User: What is the target, and where does the binder sit on it?

Model: It is a carboxymuconolactone decarboxylase-like domain-containing protein from Ktedonobacterales, possibly just one domain of it. The binder, a nanobody, sits across several helices and adjoining loops. All structures and binding outcomes here are computational estimates, and none has been measured.

User: Here are the sequences, with the nanobody numbered sequentially.

Target: MHDQSPQSFQRLKDALLSGPGETSAALRQLLARQPDHLLRTPGESLDEALPAELKDYTTKVVTHAYKVMDQDVERLRAHGYTEQAIFEITVSVAFGAGDLCLTRGLAALEGATHAPEER

Starting nanobody, the first parent: QVQLQESGGGLVQAGGSLRLSCAASGITISNSLMAWYRQTPGKQRERIAIIISVSKSNYVDSVKGRFTISRDDAKNTMYLQMNSLIPEDTAVYYCNLLTARGGEQHNFWGRGTQVTVSS

Backbone model:
């Protein structure tokens, strides 16, 4: 039996984005929405609620994750972010990107195993 | 019903200080992304201060070092301490609260409070 329930992924998402942390839940959820915004509308800027240094970091995590380096983390530290806050920010962005990929992958699988429907 | 009420504005001489308050009702501020904006006639509303985390707040350059954003979770109130005021600080000041509620994000605004700095 393949138990890849969206409910299990949703429970993990809720724990990461809505649970307690150094950053507010609102910030973490805002960050998690940014991958969808960046990929759906190429060239569109990130949500104006984000501080500029987080916009740059978020864009890099979403579009060029393999280029994220120690200096990117150090730049956030120089802006006064603690290691815990940086962890929460990074996980929120990465989780949002992963959630998008998972959702698209499962929708494609469903379409391949059922009658086609326009997406 | 969510309401944000600003207070503490008024007329002040250049070099003086004011403390703005934003009292929230119908919502708990501790899980929200909280900011102060200001607007002068004919210009777009500008975000001047935002609380990112318990240890980090960001400011636009024009107010950095003079303004301090803070919150008191027990009183459900956000503050803006404004020191060394200059005539260019004359504007309507708005508090802003972005929150995650029921899985949706909601953006709330106060009605604004006028700050006038005379030379």
């Amino acid at each position: 039996m393949h138990d890849q329930s969206p409910q299990s992924f949703q429970r993990l998402k809720d724990a990461l984005l809505s649970g307690p942390g150094e950053t507010s839940a609102a910030l973490r959820q805002l960050l998690a929405r940014q991958p969808d915004h960046l990929l759906r509308t190429p060239g569109e800027s990130l949500d104006e609620a984000l501080p500029a240094e987080l916009k740059d970091y978020t864009t890099k995590v979403v579009t060029h994750a393999y280029k994220v380096m120690d200096q990117d983390v150090e730049r956030l530290r120089a802006h006064g972010y603690t290691e815990q806050a940086i962890f929460e920010i990074t996980v929120s962005v990465a989780f949002g990107a992963g959630d998008l990929c998972l959702t698209r992958g499962l929708a494609a699988l469903e379409g391949a195993t059922h009658a086609p429907e326009e997406r | 019903q969510v309401q944000l009420q600003e207070s503490g504005g008024g007329l002040v001489q250049a070099g003086g200080s004011l403390r703005l308050s934003c009292a929230a009702s119908g919502i708990t501020i501790s899980n929200s992304l909280m900011a102060w904006y200001r607007q002068t006639p004919g210009k777009q509303r500008e975000r001047i201060a935002i609380i990112i985390s318990v240890s980090k707040s960001n400011y636009v350059d024009s107010v950095k070092g003079r303004f301090t954003i803070s919150r008191d979770d027990a009183k459900n109130t956000m503050y803006l301490q404004m020191n060394s005021l200059i005539p260019e600080d004359t504007a309507v000041y708005y508090c802003n609260l972005l929150t995650a509620r029921g899985g949706e994000q909601h953006n709330f605004w106060g009605r604004g409070t006028q700050v006038t700095v005379s030379s």

What do the binder substitutions L33Y, L98F and Q105D do?

Model: L33 in CDR1 grazes target S24, A26, L27, L30 and A49. In CDR3, L98 rests on target L30, and Q105 hydrogen-bonds to target R33. The mutant is predicted to destabilize the complex, and has no reliable pose. Two aromatic rings may crowd the surface around L30.

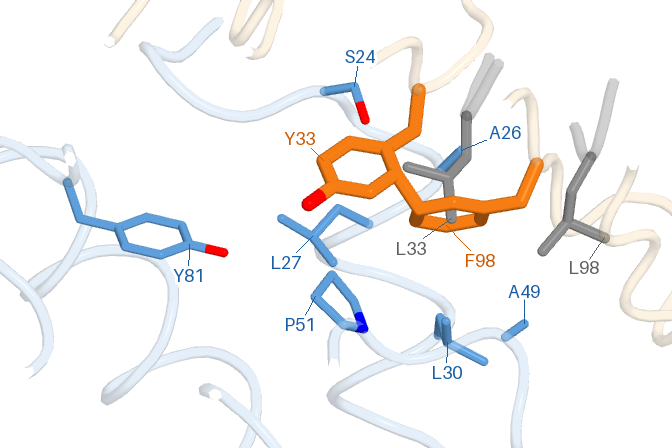
L33Y and L98F near target L27 and L30, with old side chains gray, new ones orange and target residues blue. The close-ups each come from a single predicted structure, whose polar contacts are dashed; the text counts only contacts that most of the models share.

User: What about G103S with Q105L?

Model: G103 has no steady contact, while Q105 lies against target R33 and hydrogen-bonds to it. This pair is predicted to stabilize the complex greatly, and becomes the parent. L105 nestles against target A26, Q29, L30 and R33. The backbones of S103 and G102 bond to target R33 and Q29 respectively, and A100 meets target A25. Leucine probably suits the nonpolar parts of this helix face, though neither substitution is isolated.

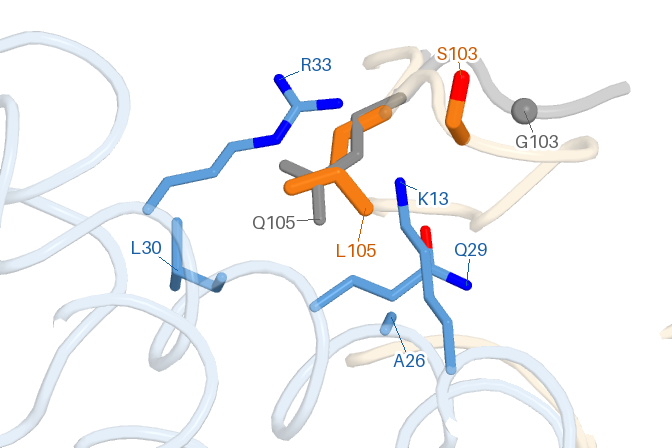
Q105L and G103S beside target Q29, L30 and R33.

User: How do S55D, G102Q and S103D fare?

Model: S55 in CDR2 brushes target E22, G80 and T82, and the other two make those backbone bonds. The change is predicted to be harmful. Both bonds disappear, D103 only skims R33, and D55 and Q102 find no steady partner. The CDR3 tip may be losing its footing.

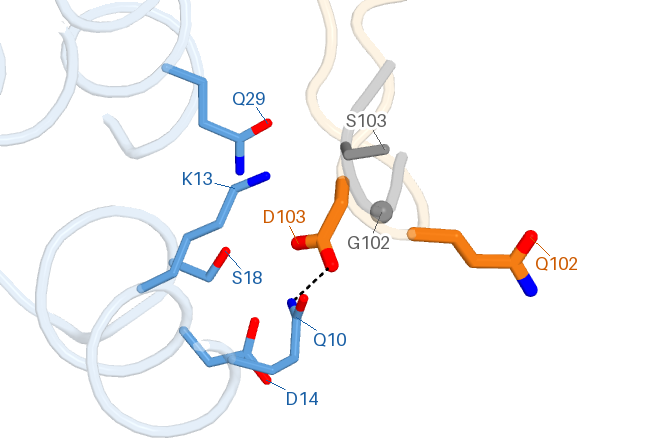
S103D and G102Q near target K13, D14 and Q29.

User: And I50V, G102Y, E104D and L105I?

Model: I50 in CDR2 grazes target A49, G102 bonds to Q29, E104 brushes Q29 and R33, and L105 covers the helix face. Strong destabilization is predicted, with no dependable pose. Isoleucine branches nearer the backbone than leucine and may fit poorly, but any of the four could contribute.

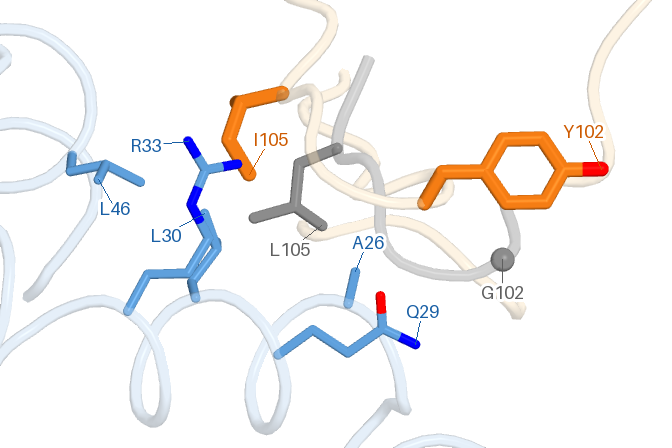
L105I and G102Y near target Q29, L30 and R33.

User: What happens with I52L and T99A?

Model: I52 in CDR2 lies against target P51 and Y81, and T99 in CDR3 just reaches target A26. The pair is predicted to be harmless but no improvement, so the parent stays. Both keep their contacts, suggesting that either leucine or isoleucine can cover the two rings.

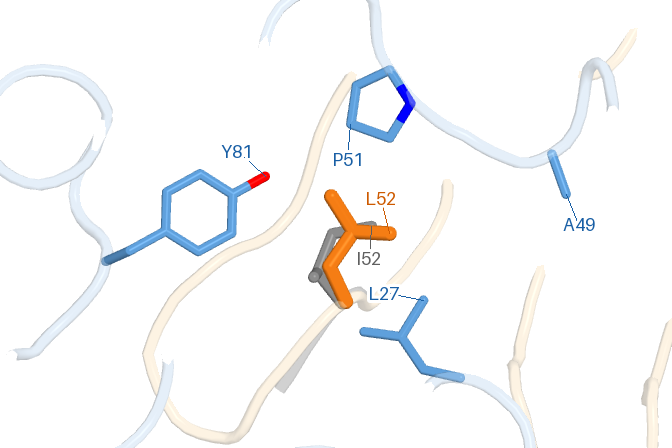
I52L beside target P51 and Y81.

User: Suppose I52M comes with N58S and E104L?

Model: I52 sits on those rings, N58 in CDR2 hydrogen-bonds to target E53, and E104 skims Q29 and R33. This mutant is predicted to destabilize the complex. M52 and S58 preserve their contacts, and framework R47 gains a bond to target L50's backbone. However, binder S53 loses target T23 and V54 loses target E22, so a shift of CDR2 may be responsible.

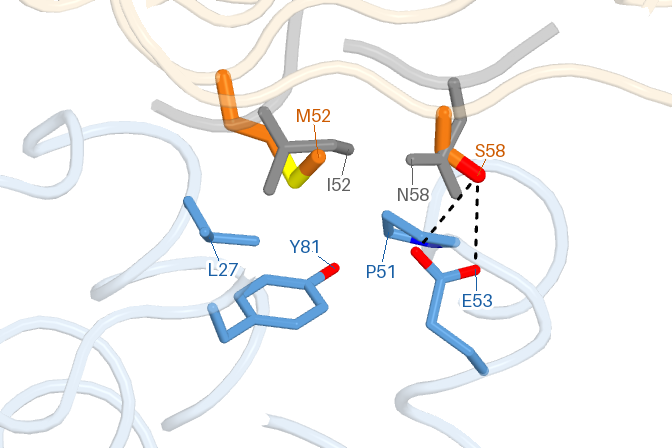
I52M and N58S near target P51, E53 and Y81.

User: What of S32D, N58Y, T99S and L105F?

Model: S32 in CDR1 brushes target S24 and A26, N58 bonds to E53, T99 grazes A26, and L105 lies along the helix. The set is predicted to be very harmful, and its placement is uncertain. Rings at 58 and 105 might be too bulky, though their effects cannot be separated.

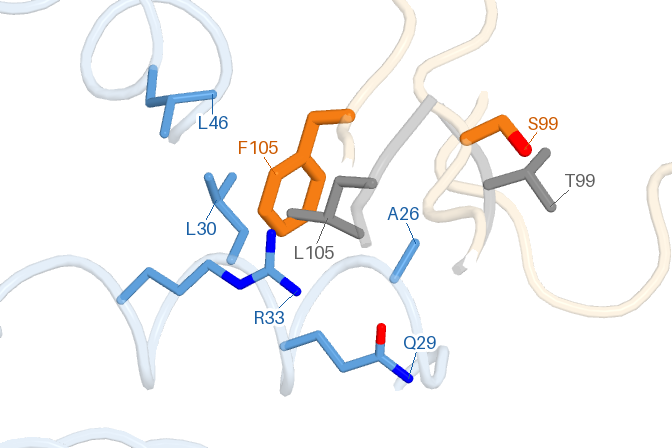
L105F and T99S near target A26, L30 and R33.

User: How about L33W and G102Q?

Model: L33 rests against target L27, and G102 bonds to target Q29. The prediction is a much less stable complex, without a trustworthy pose. G102Q appears earlier in a milder loss, so suspicion falls on tryptophan's bulk, although the accompanying substitutions differ.

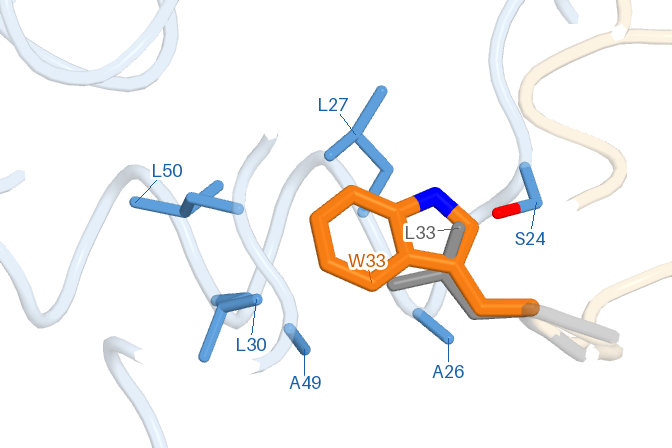
L33W, laid onto the parent's pose, near target A26, L27 and L30.

User: What do S32N, M34V, S53T and S55Y do?

Model: S32 grazes target S24 and A26, and M34 in CDR1 has no steady contact. In CDR2, S53 meets target T23, and S55 brushes E22, G80 and T82. Together they are predicted to be helpful, and this becomes the parent. T53 leans on target Y81, Y55 lies against E22, and binder N31 now touches target A25 and bonds to its backbone. These gains plausibly outweigh A100 losing A25 and L105 losing A26.

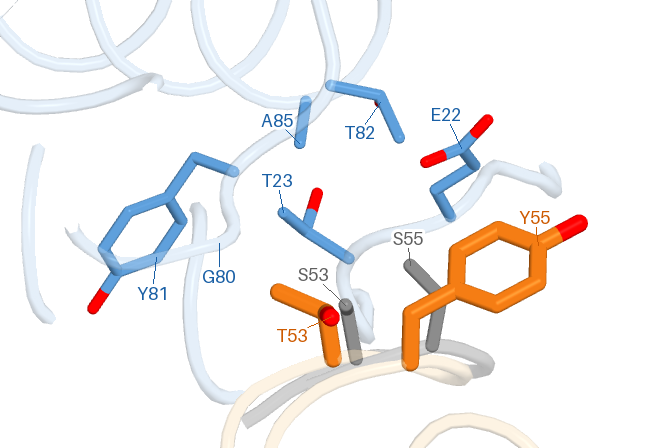
S53T and S55Y near target E22, T23 and Y81.

User: And I50V, T53D and G102S?

Model: I50 and G102 lightly touch target A49 and Q29 respectively, while T53 leans on Y81. This mutant is predicted to destabilize the complex severely, and no clear pose emerges. Aspartate may be repelled by nearby target E22, though I50V also appears in an earlier large loss.

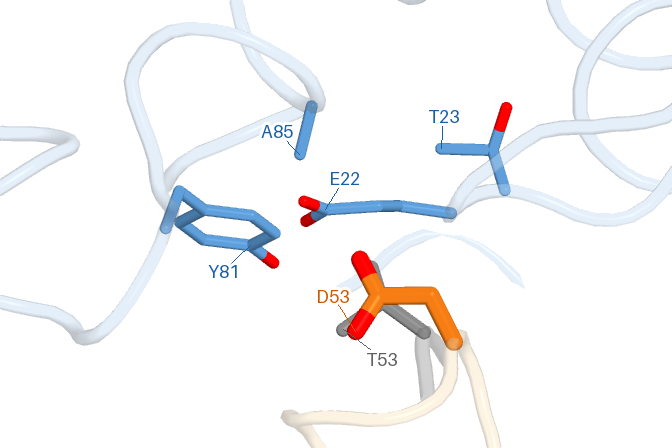
T53D, laid onto the parent's pose, near target E22 and Y81.

User: What about N32Y with V54A?

Model: N32 skims target S24 and A26, while V54 rests against target E22 and shares a backbone hydrogen bond with it. The pair is predicted to be very harmful. A54 hardly reaches E22, Y32 only brushes A26, and binder N31 loses its hold on A25 and A26. New contacts with target L30 and T23 apparently cannot replace those anchors.

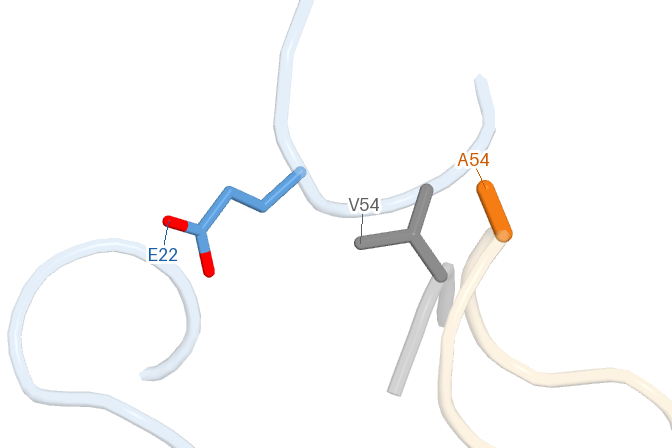
V54A beside target E22.

User: How do I50L and G102R compare with the parent?

Model: I50 grazes target A49, and G102 grazes Q29. Predicted stability is essentially unchanged, and the parent stays. L50 meets target P51, and binder I52 adds target L27 and L54, without evident benefit. R102 still just brushes Q29, so a large side chain can apparently be accommodated there.

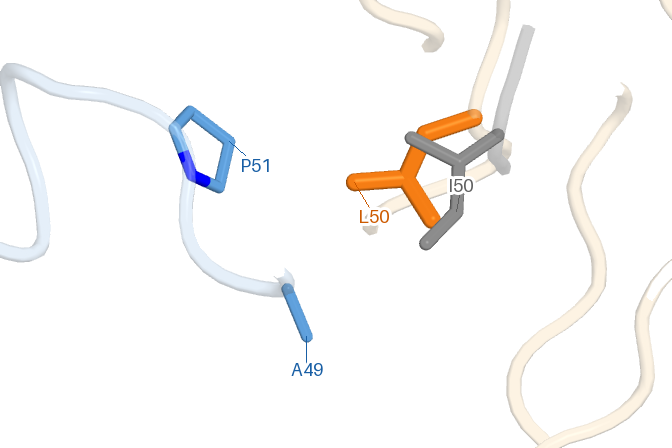
I50L beside target A49 and P51.

User: What happens with N31I, L33D, L98M and G102D?

Model: N31 hydrogen-bonds to the backbone of target S18, A25 and A26, and L33 lies against A26 and L27. L98 and G102 lightly touch A26 and Q29 respectively. A large destabilization is predicted, with no credible pose. Isoleucine cannot make asparagine's side-chain bonds, and aspartate would put charge against a nonpolar patch, so either could contribute.

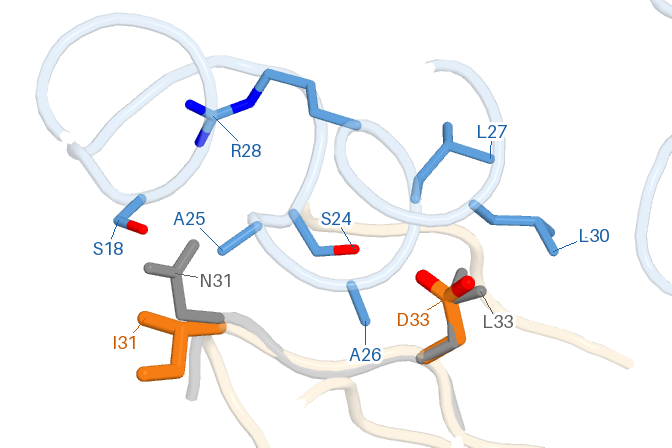
N31I and L33D, laid onto the parent's pose, near target S18, A25 and L27.

User: And V54K, S57N and N58D, all in CDR2?

Model: V54 has its backbone bond and side-chain contact with target E22, S57 has no steady partner, and N58 rests on target P51. The mutant is predicted to stabilize the complex, and is carried forward as the parent. K54 lies against E22 without the backbone bond, N57 stays free, and binder L98 settles against target L30. D58 keeps P51 but sits near the like-charged target E53. Lysine's positive charge may suit E22, though the contacts do not fully explain the gain.

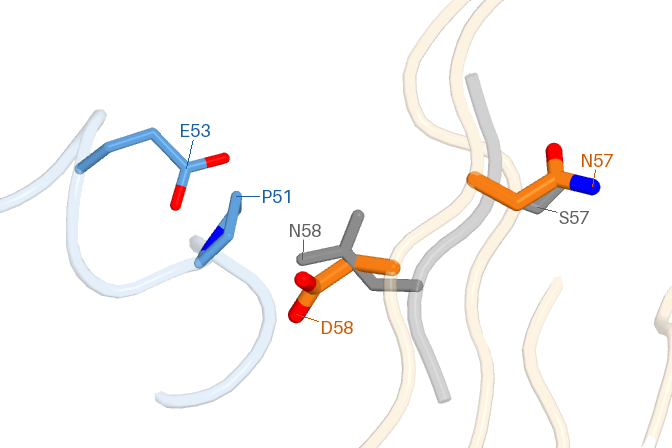
N58D and S57N near target P51 and E53.

User: What of N31Y, I52M, S103L and L105W?

Model: N31 bonds to target A25 and A26, and I52 covers P51 and Y81. S103 brushes target K13, Q29 and R33, while L105 meets Q29, L30 and R33. The combination is predicted to be harmful. Y31 keeps only the A26 backbone bond, M52 loses Y81, and W105 loses Q29. Those losses probably outweigh gains such as L103's backbone bond to R33.

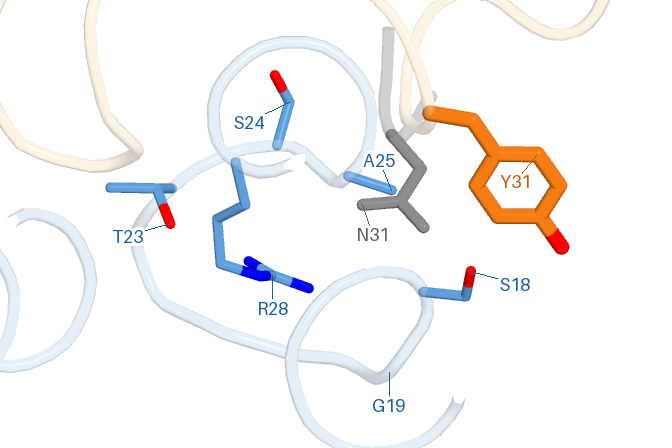
N31Y near target S18, A25 and R28.

User: How about L33Y, K56S and G102V?

Model: L33 rests on target A26 and L27, and G102 bonds to Q29. K56 in CDR2 forms a salt bridge with target E53, bonds to H79's backbone, and lies against H79 and Y81. These substitutions are predicted to destabilize the complex sharply, leaving its pose unresolved. Serine lacks lysine's reach and charge, and a ring at 33 may again crowd the helix.

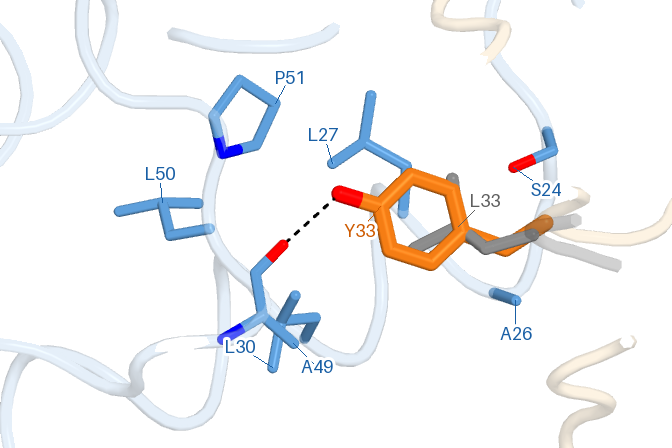
L33Y near target A26, L27 and L30.

User: What do D58M and S103G do?

Model: D58 sits on target P51 near the negative E53, and S103 skims K13, Q29 and R33. The pair is predicted to be harmful, despite removing that charge conflict. M58 keeps P51, but G103 only grazes Q29, G102 loses its bond to Q29, and L98 leaves target L30. Glycine may make CDR3 too flexible, although methionine could share the blame.

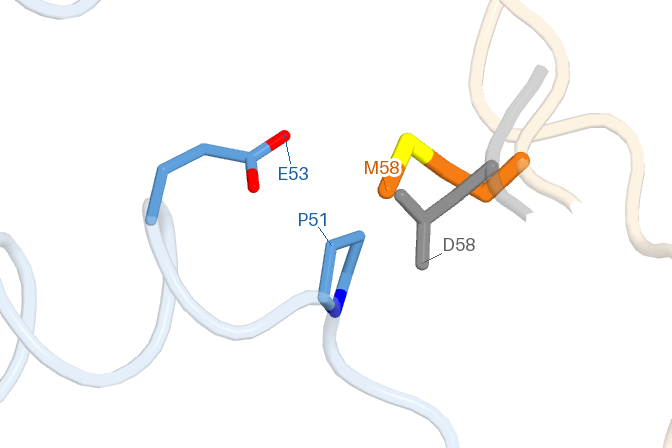
D58M beside target P51 and E53.

User: And L33M, T53D, Y55R and E104P?

Model: L33 meets target A26 and L27, and T53 brushes E22, T23 and A85. Y55 lies against target E22 and T82, and E104 grazes R33. The predicted effect is very harmful, with no convincing pose. Aspartate again sits near E22, and proline could distort CDR3, but neither is isolated.

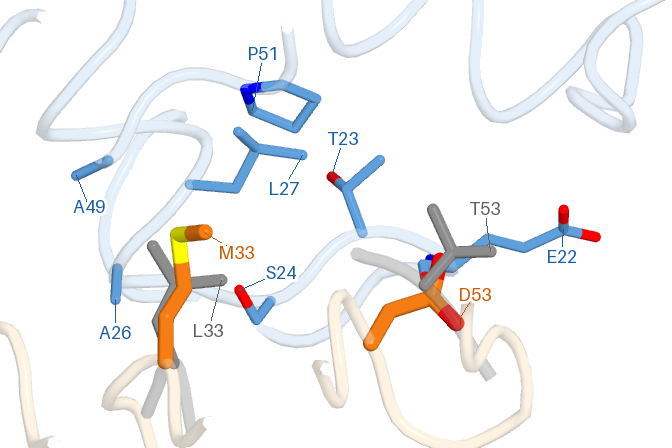
L33M and T53D near target E22, A26 and L27.

User: What about I52T, T53N, Y55S and T99N?

Model: I52 covers target P51 and Y81, and Y55 covers E22 and T82. T53 lightly touches E22, T23 and A85, and T99 grazes A26. The complex is predicted to be greatly destabilized, and the binder cannot be placed reliably. Small polar residues at 52 and 55 probably give up too much packing surface.

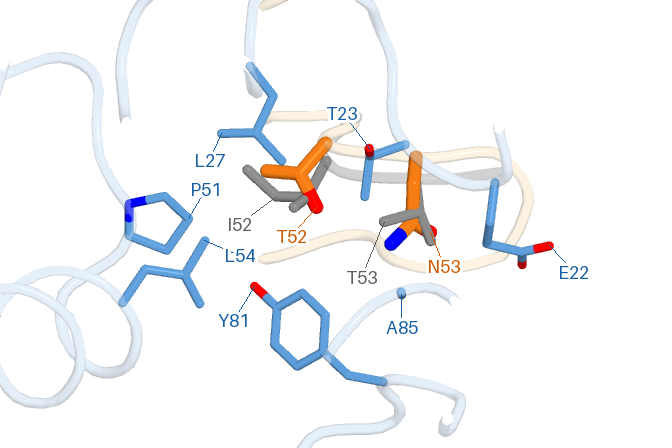
I52T and T53N near target E22, P51 and Y81.

User: Which design is best overall?

Model: It is the parent carrying G103S and Q105L, then S32N, M34V, S53T and S55Y, then V54K, S57N and N58D. It is predicted to form a far more stable complex than the start, with moderate confidence in the interface.

Final nanobody: QVQLQESGGGLVQAGGSLRLSCAASGITISNNLVAWYRQTPGKQRERIAIIITKYKNDYVDSVKGRFTISRDDAKNTMYLQMNSLIPEDTAVYYCNLLTARGSELHNFWGRGTQVTVSS

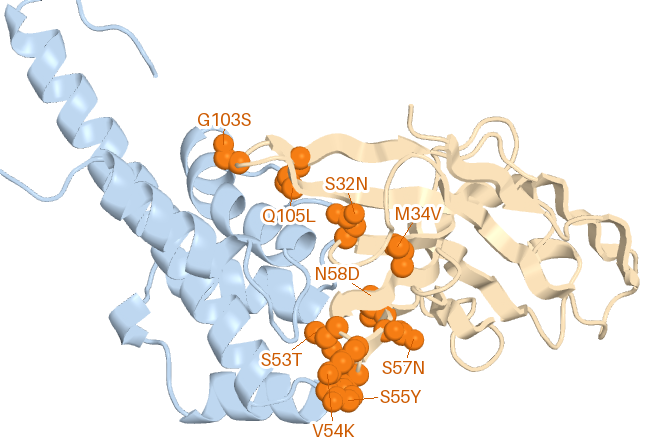
The final complex, with the target pale blue, the binder pale orange and side chains that differ from the start as orange spheres.

User: So what does this target want from a binder?

Model: Along the helix from target A25 to R33, the predictions favor leucines at binder positions 33, 98 and 105. They also favor N31 bonding to the target backbone, and a CDR3 tip that keeps G102's bond to Q29.

In CDR2, they favor isoleucine or leucine at 52 against target P51 and Y81, K54 and Y55 against E22, and K56 reaching E53 and H79. Framework R47 bonds to the backbone of target E48 and A49, though it is never varied.

The predictions disfavor mutants with aromatic rings at 33 or 105, aspartate at 33 or 53, valine at 50, or small replacements at 52, 54, 55 and 56. Because every mutant combines substitutions, each of these preferences is an inference.